# Substitutions in an antibody Fv against a Roseivivax AraC family regulator

The target is an AraC family transcriptional regulator from Roseivivax, possibly a single domain of it: MPPSTGVLVVEDEPIIALDMSCELRLAGWGVVGPALSLDHARRLLLNEGFRVALLDVNVGDETSFDFARACRSEGIAVIFMTGYSRAILPEDLADSVLLRKPVQMSELRAALAG

The starting Fv, with heavy chain (HC) and light chain (LC) each numbered sequentially: VH: EVQLQQSGPVLVKPGASVKISCKASGYTFTAAFMHWVRQSNGKSLEWIGRINPVTDVTSYKHNFKDKASLTVDKSSSTAYMELHSLTSEDSAVYYCARGPIDYWGQGTTLTVSS VL: QAVVTQESALTTSPGETVTLTCRSSTGAITTGNEVNWVQEKPDHLFTGLIAGTSNRVPGVPARFSGSLIGDKAALTITGAQTEDEAIYFCALISLSETVFGGGTKLTVL

A model of the two together, with the target as the first chain:
């Protein structure tokens, strides 16, 4: 299914954000952002359409948890990326899809397909 | 070259419902929210609501929650607003506007008259 | 219950710089807010000017700029032109609602 809809990428490390965006585009996904900050991500959420938000757990000096909750209220699926275990997620987000860093493209594609 | 083309003027009796269309072109329809705004007699603008065209999640100004229903048809790149239980106070010009509220439709004049 | 307040009318002359303001009843407008500016010309012609508080919509003349001044959002027209005579609305945008100001009628004489 060629997605006409975008995947939002929120990742504060620019090289990682660019690499993920390029891989997603090659796989046929539209990319919203990427956003290097949660401020930028929040502006995109207000104005842009996307189906999935791919979120680093830590972005700058903040966690992405409140942003994830806002995405869920919009019907947007959330996928977290982290180097830590699932135990870092709050209870209301504990059943979220989580990808271990470094994120492999095969795992990302499987998560987006589900 | 972004265009939002709205359906033509409508004259109806009190108690009726009407459905106004907004056909989008010149951009990827699902990339932006669609907002609906009315301008009544005088110069004030009232925000009615908006729809996320990817997730179909809507948000309405409180006084329009029972008045308006927003939908989209992705296959035709068309947004719709249905207005219910019309009264003479609903007579206005109704606009669709793309997020970030940068391009506007030409307006649809609604006249509710006995 | 937010109320967004704008000057009801301003008069300027061609070549002058004029600043329109936008204030929220709920507190200071900050970099965490989204403020957009829209122009209404005769016969209900609406055009977006500024999005994201300061970002000019593509195709909008460079004389239009958006900013924050103190606790308000501002639209500045540097070197106003006669075709800038219009009504200008600001909009305060959030995920749950958008609130328009009452509009400022700008006269260019």
């Amino acid at each position: 299914m060629p997605p006409s809809t975008g995947v939002l990428v929120v990742e504060d490390e620019p090289i990682i954000a660019l690499d993920m965006s390029c891989e997603l585009r090659l796989a046929g996904w539209g990319v919203v952002g990427p956003a290097l900050s949660l401020d930028h991500a929040r502006r995109l959420l207000l104005n842009e359409g996307f189906r999935v938000a791919l979120l680093d757990v830590n972005v700058g000096d903040e966690t992405s948890f409140d942003f994830a909750r806002a995405c869920r209220s919009e019907g947007i699926a959330v996928i977290f990326m982290t180097g830590y275990s699932r135990a870092i997620l709050p209870e209301d987000l504990a059943d979220s899809v989580l990808l271990r860093k470094p994120v492999q493209m095969s795992e990302l594609r499987a998560a987006l397909a589900g | 070259e972004v265009q939002l083309q709205q359906s033509g003027p409508v004259l109806v009796k009190p108690g009726a419902s009407v459905k106004i269309s907004c056909k989008a072109s010149g951009y990827t329809f699902t990339a932006a929210f669609m907002h609906w705004v009315r301008q009544s007699n005088g110069k004030s603008l009232e925000w009615i609501g908006r729809i996320n065209p990817v997730t179909d999640v809507t948000s309405y100004k409180h006084n329009f929650k029972d008045k308006a229903s927003l939908t989209v048809d992705k296959s035709s790149s068309t947004a719709y607003m249905e207005l219910h239980s019309l009264t003479s106070e609903d007579s206005a010009v109704y606009y669709c506007a793309r997020g970030p509220i940068d391009y506007w439709g030409q307006g649809t004049t609604l006249t509710v008259s006995s | 219950q937010a109320v967004v307040t704008q000057e009801s009318a301003l008069t300027t002359s061609p070549g002058e710089t004029v600043t329109l303001t936008c204030r929220s009843s709920t507190g200071a407008i900050t970099t965490g807010n989204e403020v957009n500016w829209v122009q209404e010309k005769p016969d209900h012609l609406f055009t977006g000017l500024i999005a994201g508080t300061s970002n000019r919509v593509p195709g909008v003349p460079a004389r239009f700029s958006g900013s924050l001044i103190g606790d308000k959002a501002a639209l500045t027209i540097t070197g106003a032109q006669t075709e800038d005579e219009a009504i200008y609305f600001c909009a305060l945008i959030s995920l749950s609602e958008t609130v328009f100001g009452g509009g400022t009628k700008l006269t260019v004489l």

All structures and outcomes here are computed, and none has been tested experimentally.

## HC V54D/V57Q

Would you expect HC V54D/V57Q to destabilise the complex? Yes, it is predicted to be much less stable, so the starting design remains the current lead.

In CDR-H2, V54 rests against target G49, F50 and R51, and V57 against target E74. The variant has no reliable pose. Making both valines polar plausibly sacrifices useful nonpolar contact.

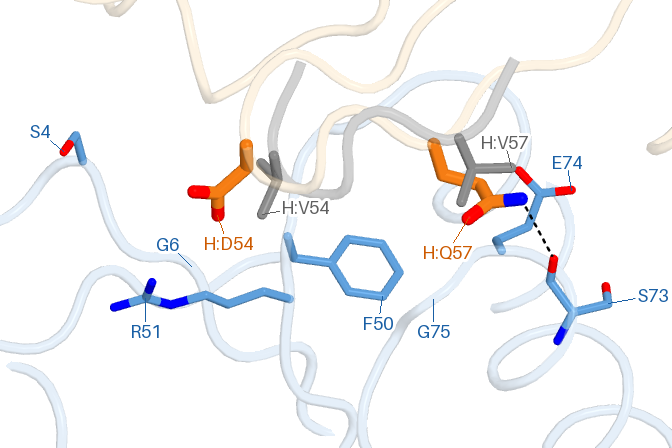
HC V54D/V57Q near target F50, R51 and E74, with old side chains gray, new ones orange and target residues blue. Each close-up shows one of several predicted models, with close polar atoms joined by dashes; only those that persist from model to model count as bonds in the text.

## HC F33V/T55N

Does HC F33V/T55N gain or lose affinity relative to the current lead? It gains predicted affinity and becomes the current lead.

In CDR-H1, V33 keeps the backbone hydrogen bond to target N47 and leans on that residue instead of L46. In CDR-H2, N55 hydrogen-bonds to the backbone of both target E74 and G75, where threonine bonded only to E74. HC N52 switches its hydrogen bond from target E74 to the F50 backbone, and the LC adds contacts with target R43 and L46. Either substitution could be responsible.

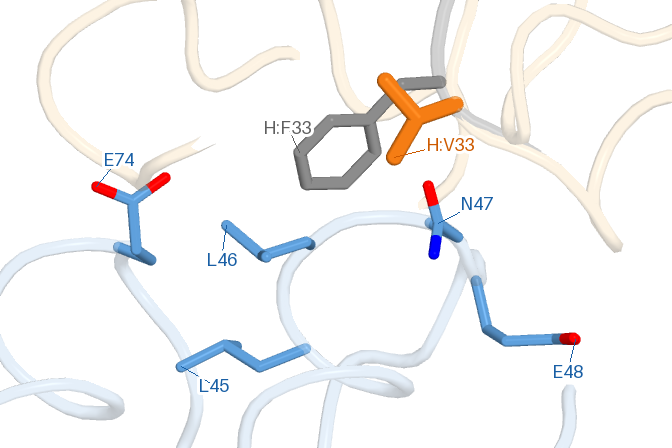
HC F33V beside target L46 and N47.

## HC P100T/LC E34W

Could HC P100T/LC E34W cost the binder some grip? Yes, the modelled grip loosens, and the pair is dropped.

T100 in CDR-H3 touches target N47 as proline did, and W34 in CDR-L1 still meets target R43 and L46. The contacts leave the loss unexplained, though losing proline's rigidity or a negative charge near R43 could matter.

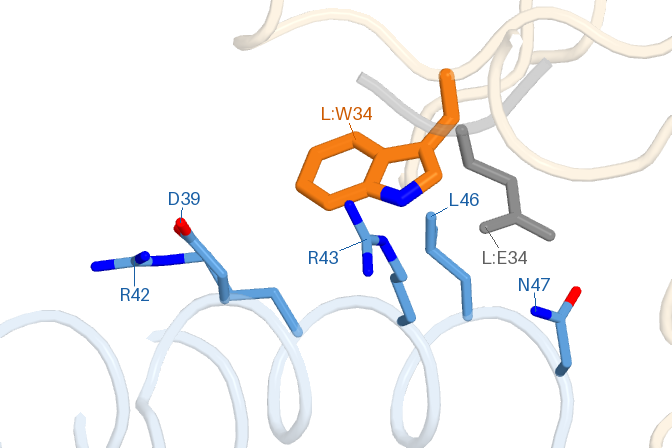
LC E34W beside target R43 and L46.

## HC A31H/R50Y

What happens to binding with HC A31H/R50Y? It likely falls sharply, so the current lead stands.

A31 in CDR-H1 makes a backbone hydrogen bond with target G49, and R50 in CDR-H2 a salt bridge with target E74. No dependable pose emerges for the variant. Tyrosine cannot replace that positive charge, although histidine may also contribute to the loss.

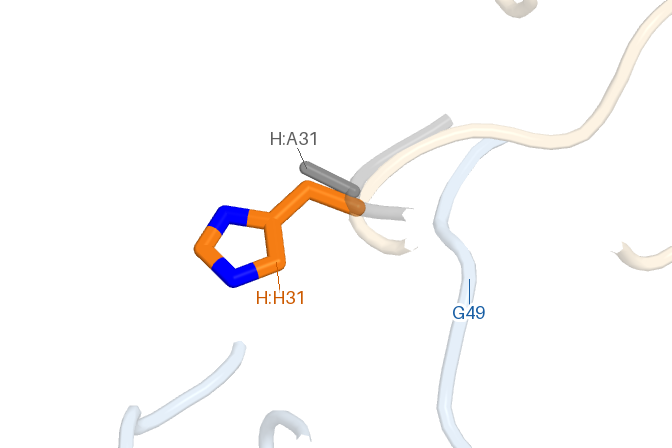
HC A31H near target G49, with the variant overlaid on the earlier design's pose.

## HC A32K/V33K

Is HC A32K/V33K expected to enhance or reduce affinity? It is expected to enhance it, and this becomes the current lead.

Where A32 only grazed the target, K32 forms a salt bridge with target E48. K33 keeps the backbone bond to target N47 while adding a salt bridge to E74, a hydrogen bond to the L45 backbone and contact with E48. Long, positive side chains appear to suit these two glutamates, though their separate contributions are unknown.

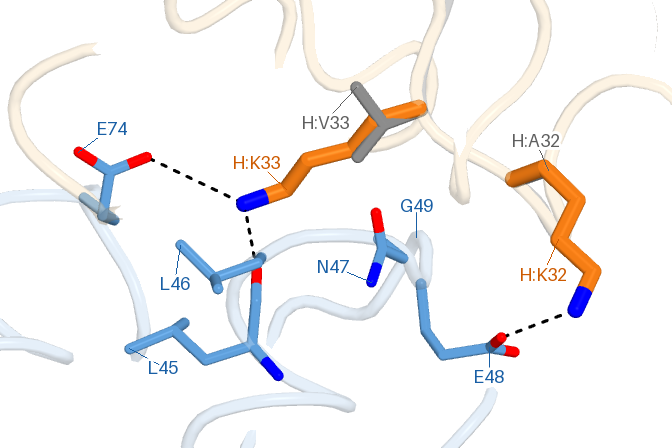
HC A32K/V33K among target L45, N47, E48 and E74.

## HC A31S

Would you expect HC A31S to destabilise the complex? No, stability likely stays about the same, and alanine is kept.

Serine makes the same hydrogen bond with target G49. Because this bond joins two backbones, the added hydroxyl probably has little to offer.

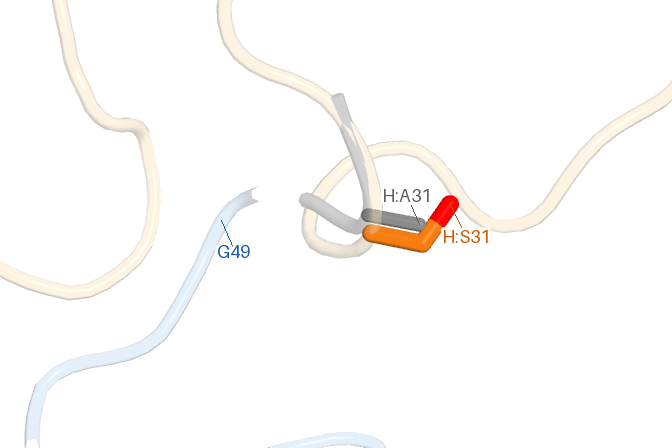
HC A31S beside target G49.

## HC P100L/LC G52R

Does HC P100L/LC G52R gain or lose affinity? It loses predicted affinity and is set aside.

L100 still touches target N47, and R52 in CDR-L2 remains, like glycine, at the fringe of target R43. LC I93 loses contact with target L46. Both replacements of P100 accompany a loss, which might reflect proline shaping the loop, but neither comes alone.

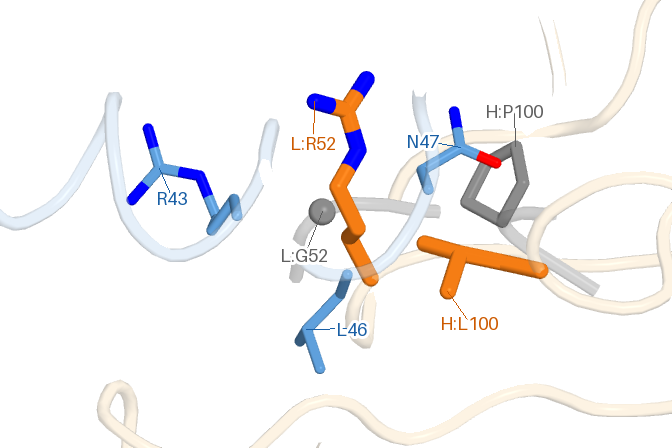
HC P100L/LC G52R near target R43, L46 and N47.

## HC T30I/LC I93T

Could HC T30I/LC I93T weaken the binder's grip? No, the predicted grip is about as before, and the current lead is unchanged.

Position 30 in CDR-H1 only brushes target G49 with either residue. In CDR-L3, threonine preserves isoleucine's contact with target L46, perhaps because both branch close to the backbone.

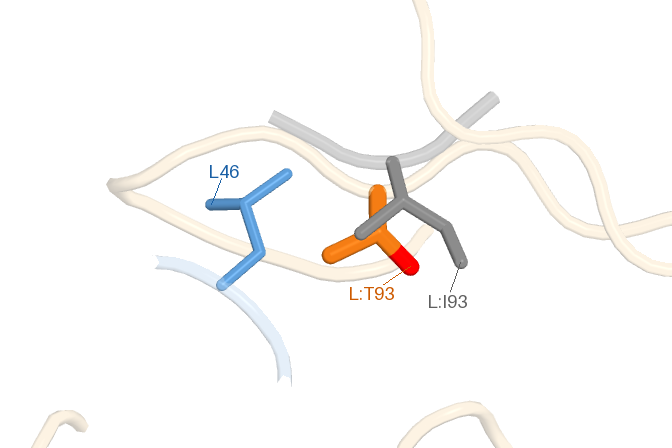
LC I93T beside target L46.

## HC G99Y/LC E34D

What happens to binding with HC G99Y/LC E34D? It likely drops steeply, and neither substitution is kept.

G99 in CDR-H3 hardly reaches target N47, whereas tyrosine presses on L46 and N47. The shorter LC D34 touches target L46 but gives up glutamate's R43 contact and N47 hydrogen bond. HC K33 loses packing against target N47 and E48, and HC N52 its bond to F50. The bulky ring may be displacing its neighbours, though the shortened acid could also be costly.

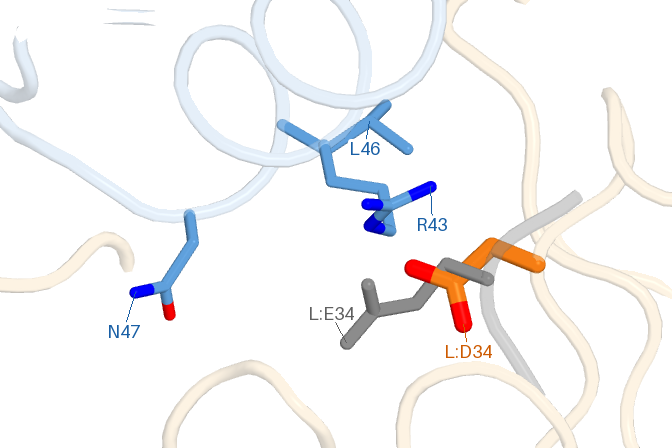
LC E34D near target R43, L46 and N47.

## LC G32Q/L95A

Is LC G32Q/L95A expected to enhance or reduce affinity? It is expected to reduce it, so the current lead stays.

Q32 in CDR-L1 reaches target D39, which glycine scarcely touched. In CDR-L3, however, L95 covered target L45, L46, A70 and E74, and alanine only skims L46. Uncovering this largely hydrophobic patch probably outweighs the new contact.

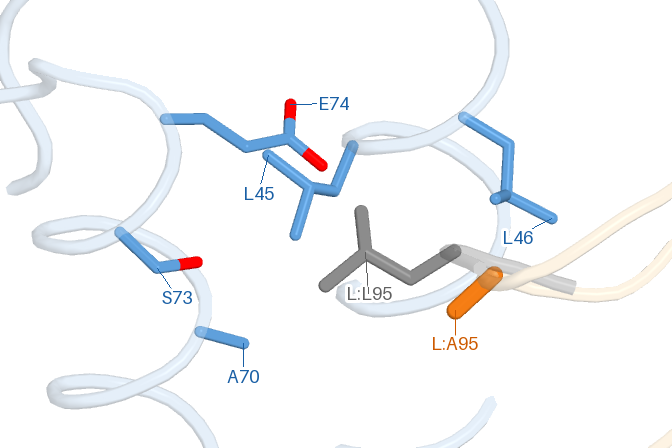
LC L95A facing target L45, L46, A70 and E74.

## HC G99A

Would you expect HC G99A to destabilise the complex? No, the complex is likely stabilised, and this variant becomes the current lead.

The added methyl group turns a marginal contact with target N47 into real packing. HC K33 gains contact with target L46, while HC P100 loses N47 and LC E34 loses R43. The gain belongs to this one substitution, which seems to fill a space too small for tyrosine.

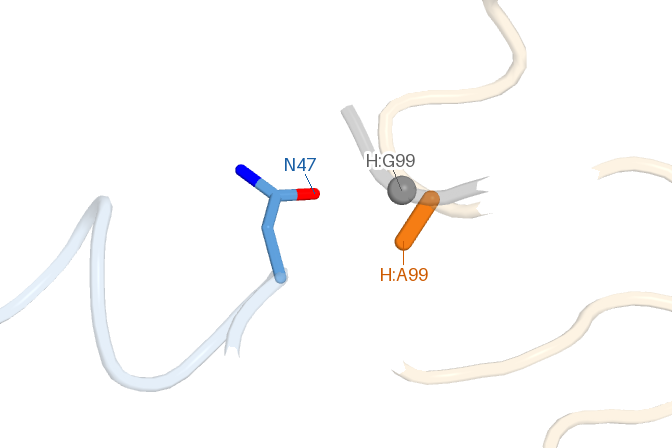
HC G99A beside target N47.

## HC K32H/N55K

Does HC K32H/N55K gain or lose affinity? It loses a great deal of predicted affinity and is not carried forward.

Histidine, shorter than lysine and mostly neutral, gives up the salt bridge to target E48. K55 loses the hydrogen bonds to the target E74 and G75 backbone and lies against target R51, another positive residue. Both changes plausibly hurt.

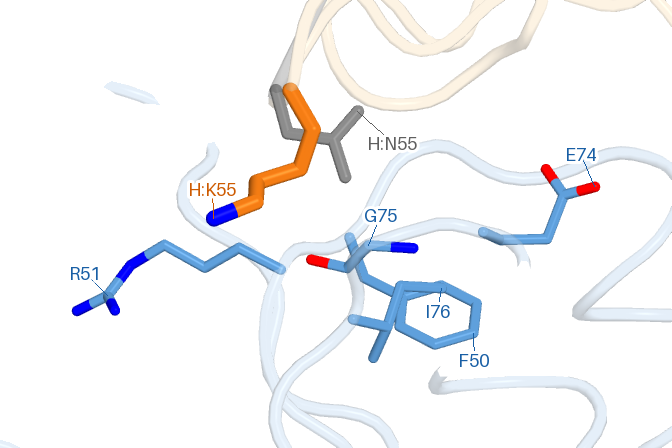
HC N55K near target R51, E74 and G75.

## HC N52T/V54W

Could HC N52T/V54W cost the binder some grip? Yes, the modelled grip loosens greatly, leaving the current lead in place.

T52 lacks asparagine's hydrogen bond to the target F50 backbone. W54 touches target T5 and R51 but leaves G49 and F50, and HC K33 loses packing on target N47 and E48. Threonine may be too short and tryptophan too large for a close fit.

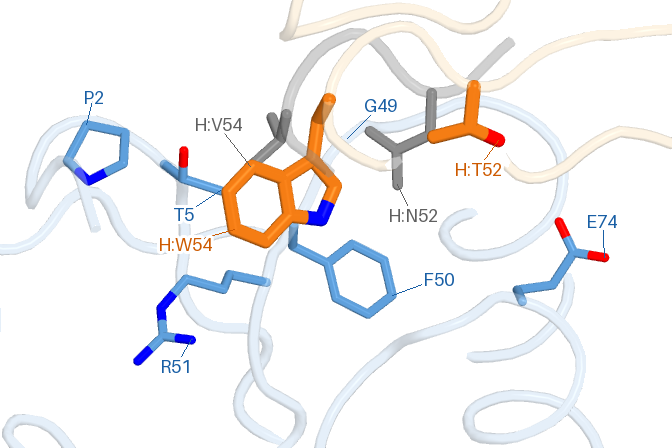
HC N52T/V54W near target T5, G49, F50 and R51.

## HC V54N/N55Q

What happens to binding with HC V54N/N55Q? It likely goes down a long way, and the pair is discarded.

N54 hydrogen-bonds to the target G49 backbone but keeps only R51 of valine's packing partners. The longer Q55 touches target R51 and retains the bond to G75, but loses the one to E74. HC N52 also loses its bond to target F50. The new contacts apparently cannot make up for a poorer loop fit.

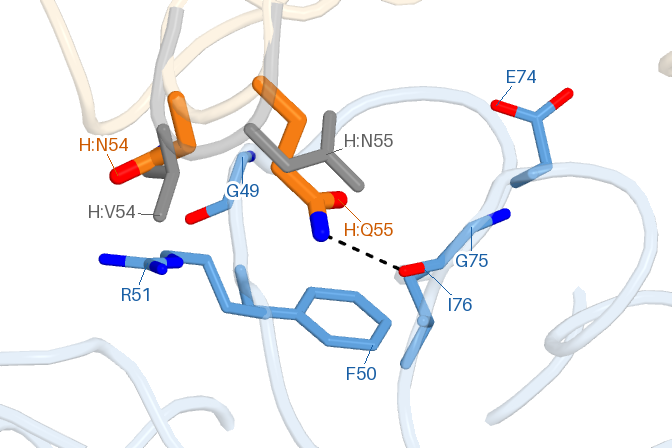
HC V54N/N55Q near target G49, R51, E74 and G75.

## HC A31V

Is HC A31V expected to enhance or reduce affinity? It is expected to do neither, so alanine stays.

As with serine, the backbone hydrogen bond to target G49 survives. The position seems indifferent among these modest side chains.

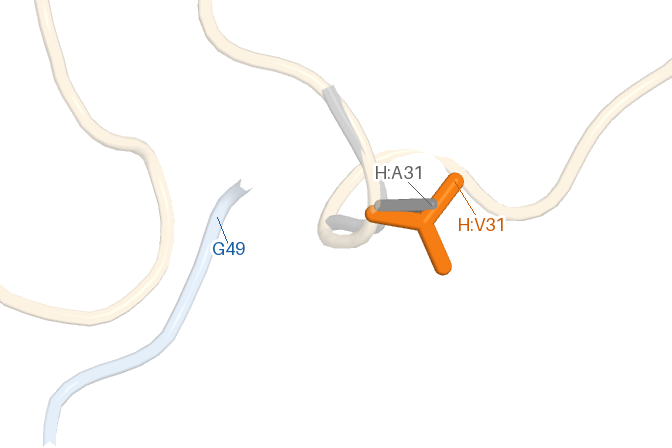
HC A31V beside target G49.

## HC R50K/A99S

Would you expect HC R50K/A99S to destabilise the complex? Yes, it is likely destabilised, and the current lead holds.

S99 keeps the packing on target N47 and adds a hydrogen bond to its backbone. K50 remains positive but loses the salt bridge with target E74. Arginine's longer reach probably matters, although serine's effect is not isolated.

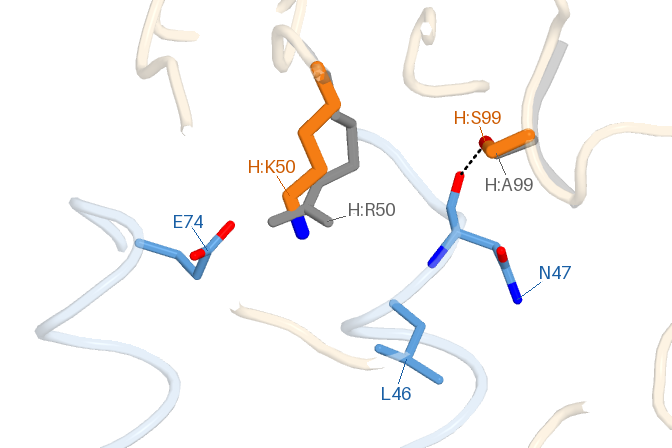
HC R50K/A99S near target N47 and E74.

## What this target wants from a binder

The best design overall is the HC G99A variant. It carries HC A32K/F33K/T55N/G99A relative to the start, and its confidently modelled interface is predicted to be far better.

Its sequence is: VH: EVQLQQSGPVLVKPGASVKISCKASGYTFTAKKMHWVRQSNGKSLEWIGRINPVNDVTSYKHNFKDKASLTVDKSSSTAYMELHSLTSEDSAVYYCARAPIDYWGQGTTLTVSS VL: QAVVTQESALTTSPGETVTLTCRSSTGAITTGNEVNWVQEKPDHLFTGLIAGTSNRVPGVPARFSGSLIGDKAALTITGAQTEDEAIYFCALISLSETVFGGGTKLTVL

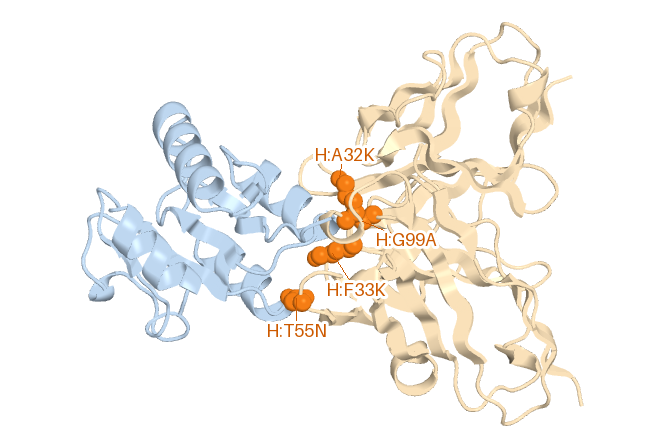
The final complex, with the target pale blue, the binder pale orange and side chains that differ from the start as orange spheres.

The predictions favor long, positive side chains facing the target's glutamates: HC K32 for E48, and HC K33 and R50 for E74. They also favor asparagines at HC 52 and 55, which hydrogen-bond to the target backbone at F50 and at E74 and G75.

The preferred nonpolar contacts are closely sized: HC A99 against target N47, HC V54 along G49 to R51, HC V57 against E74, and LC L95 over L45, L46 and A70. LC E34 supplies a hydrogen bond to target N47, and HC P100 is worth retaining. HC 31 bonds through its backbone and accepts alanine, serine or valine.

The models argue against large aromatics at HC 54 or 99, polar replacements for the CDR-H2 valines, longer residues at HC 55, trimming LC L95 and giving up salt bridges. Most of these lessons come from paired substitutions, so their assignment to individual positions is an inference.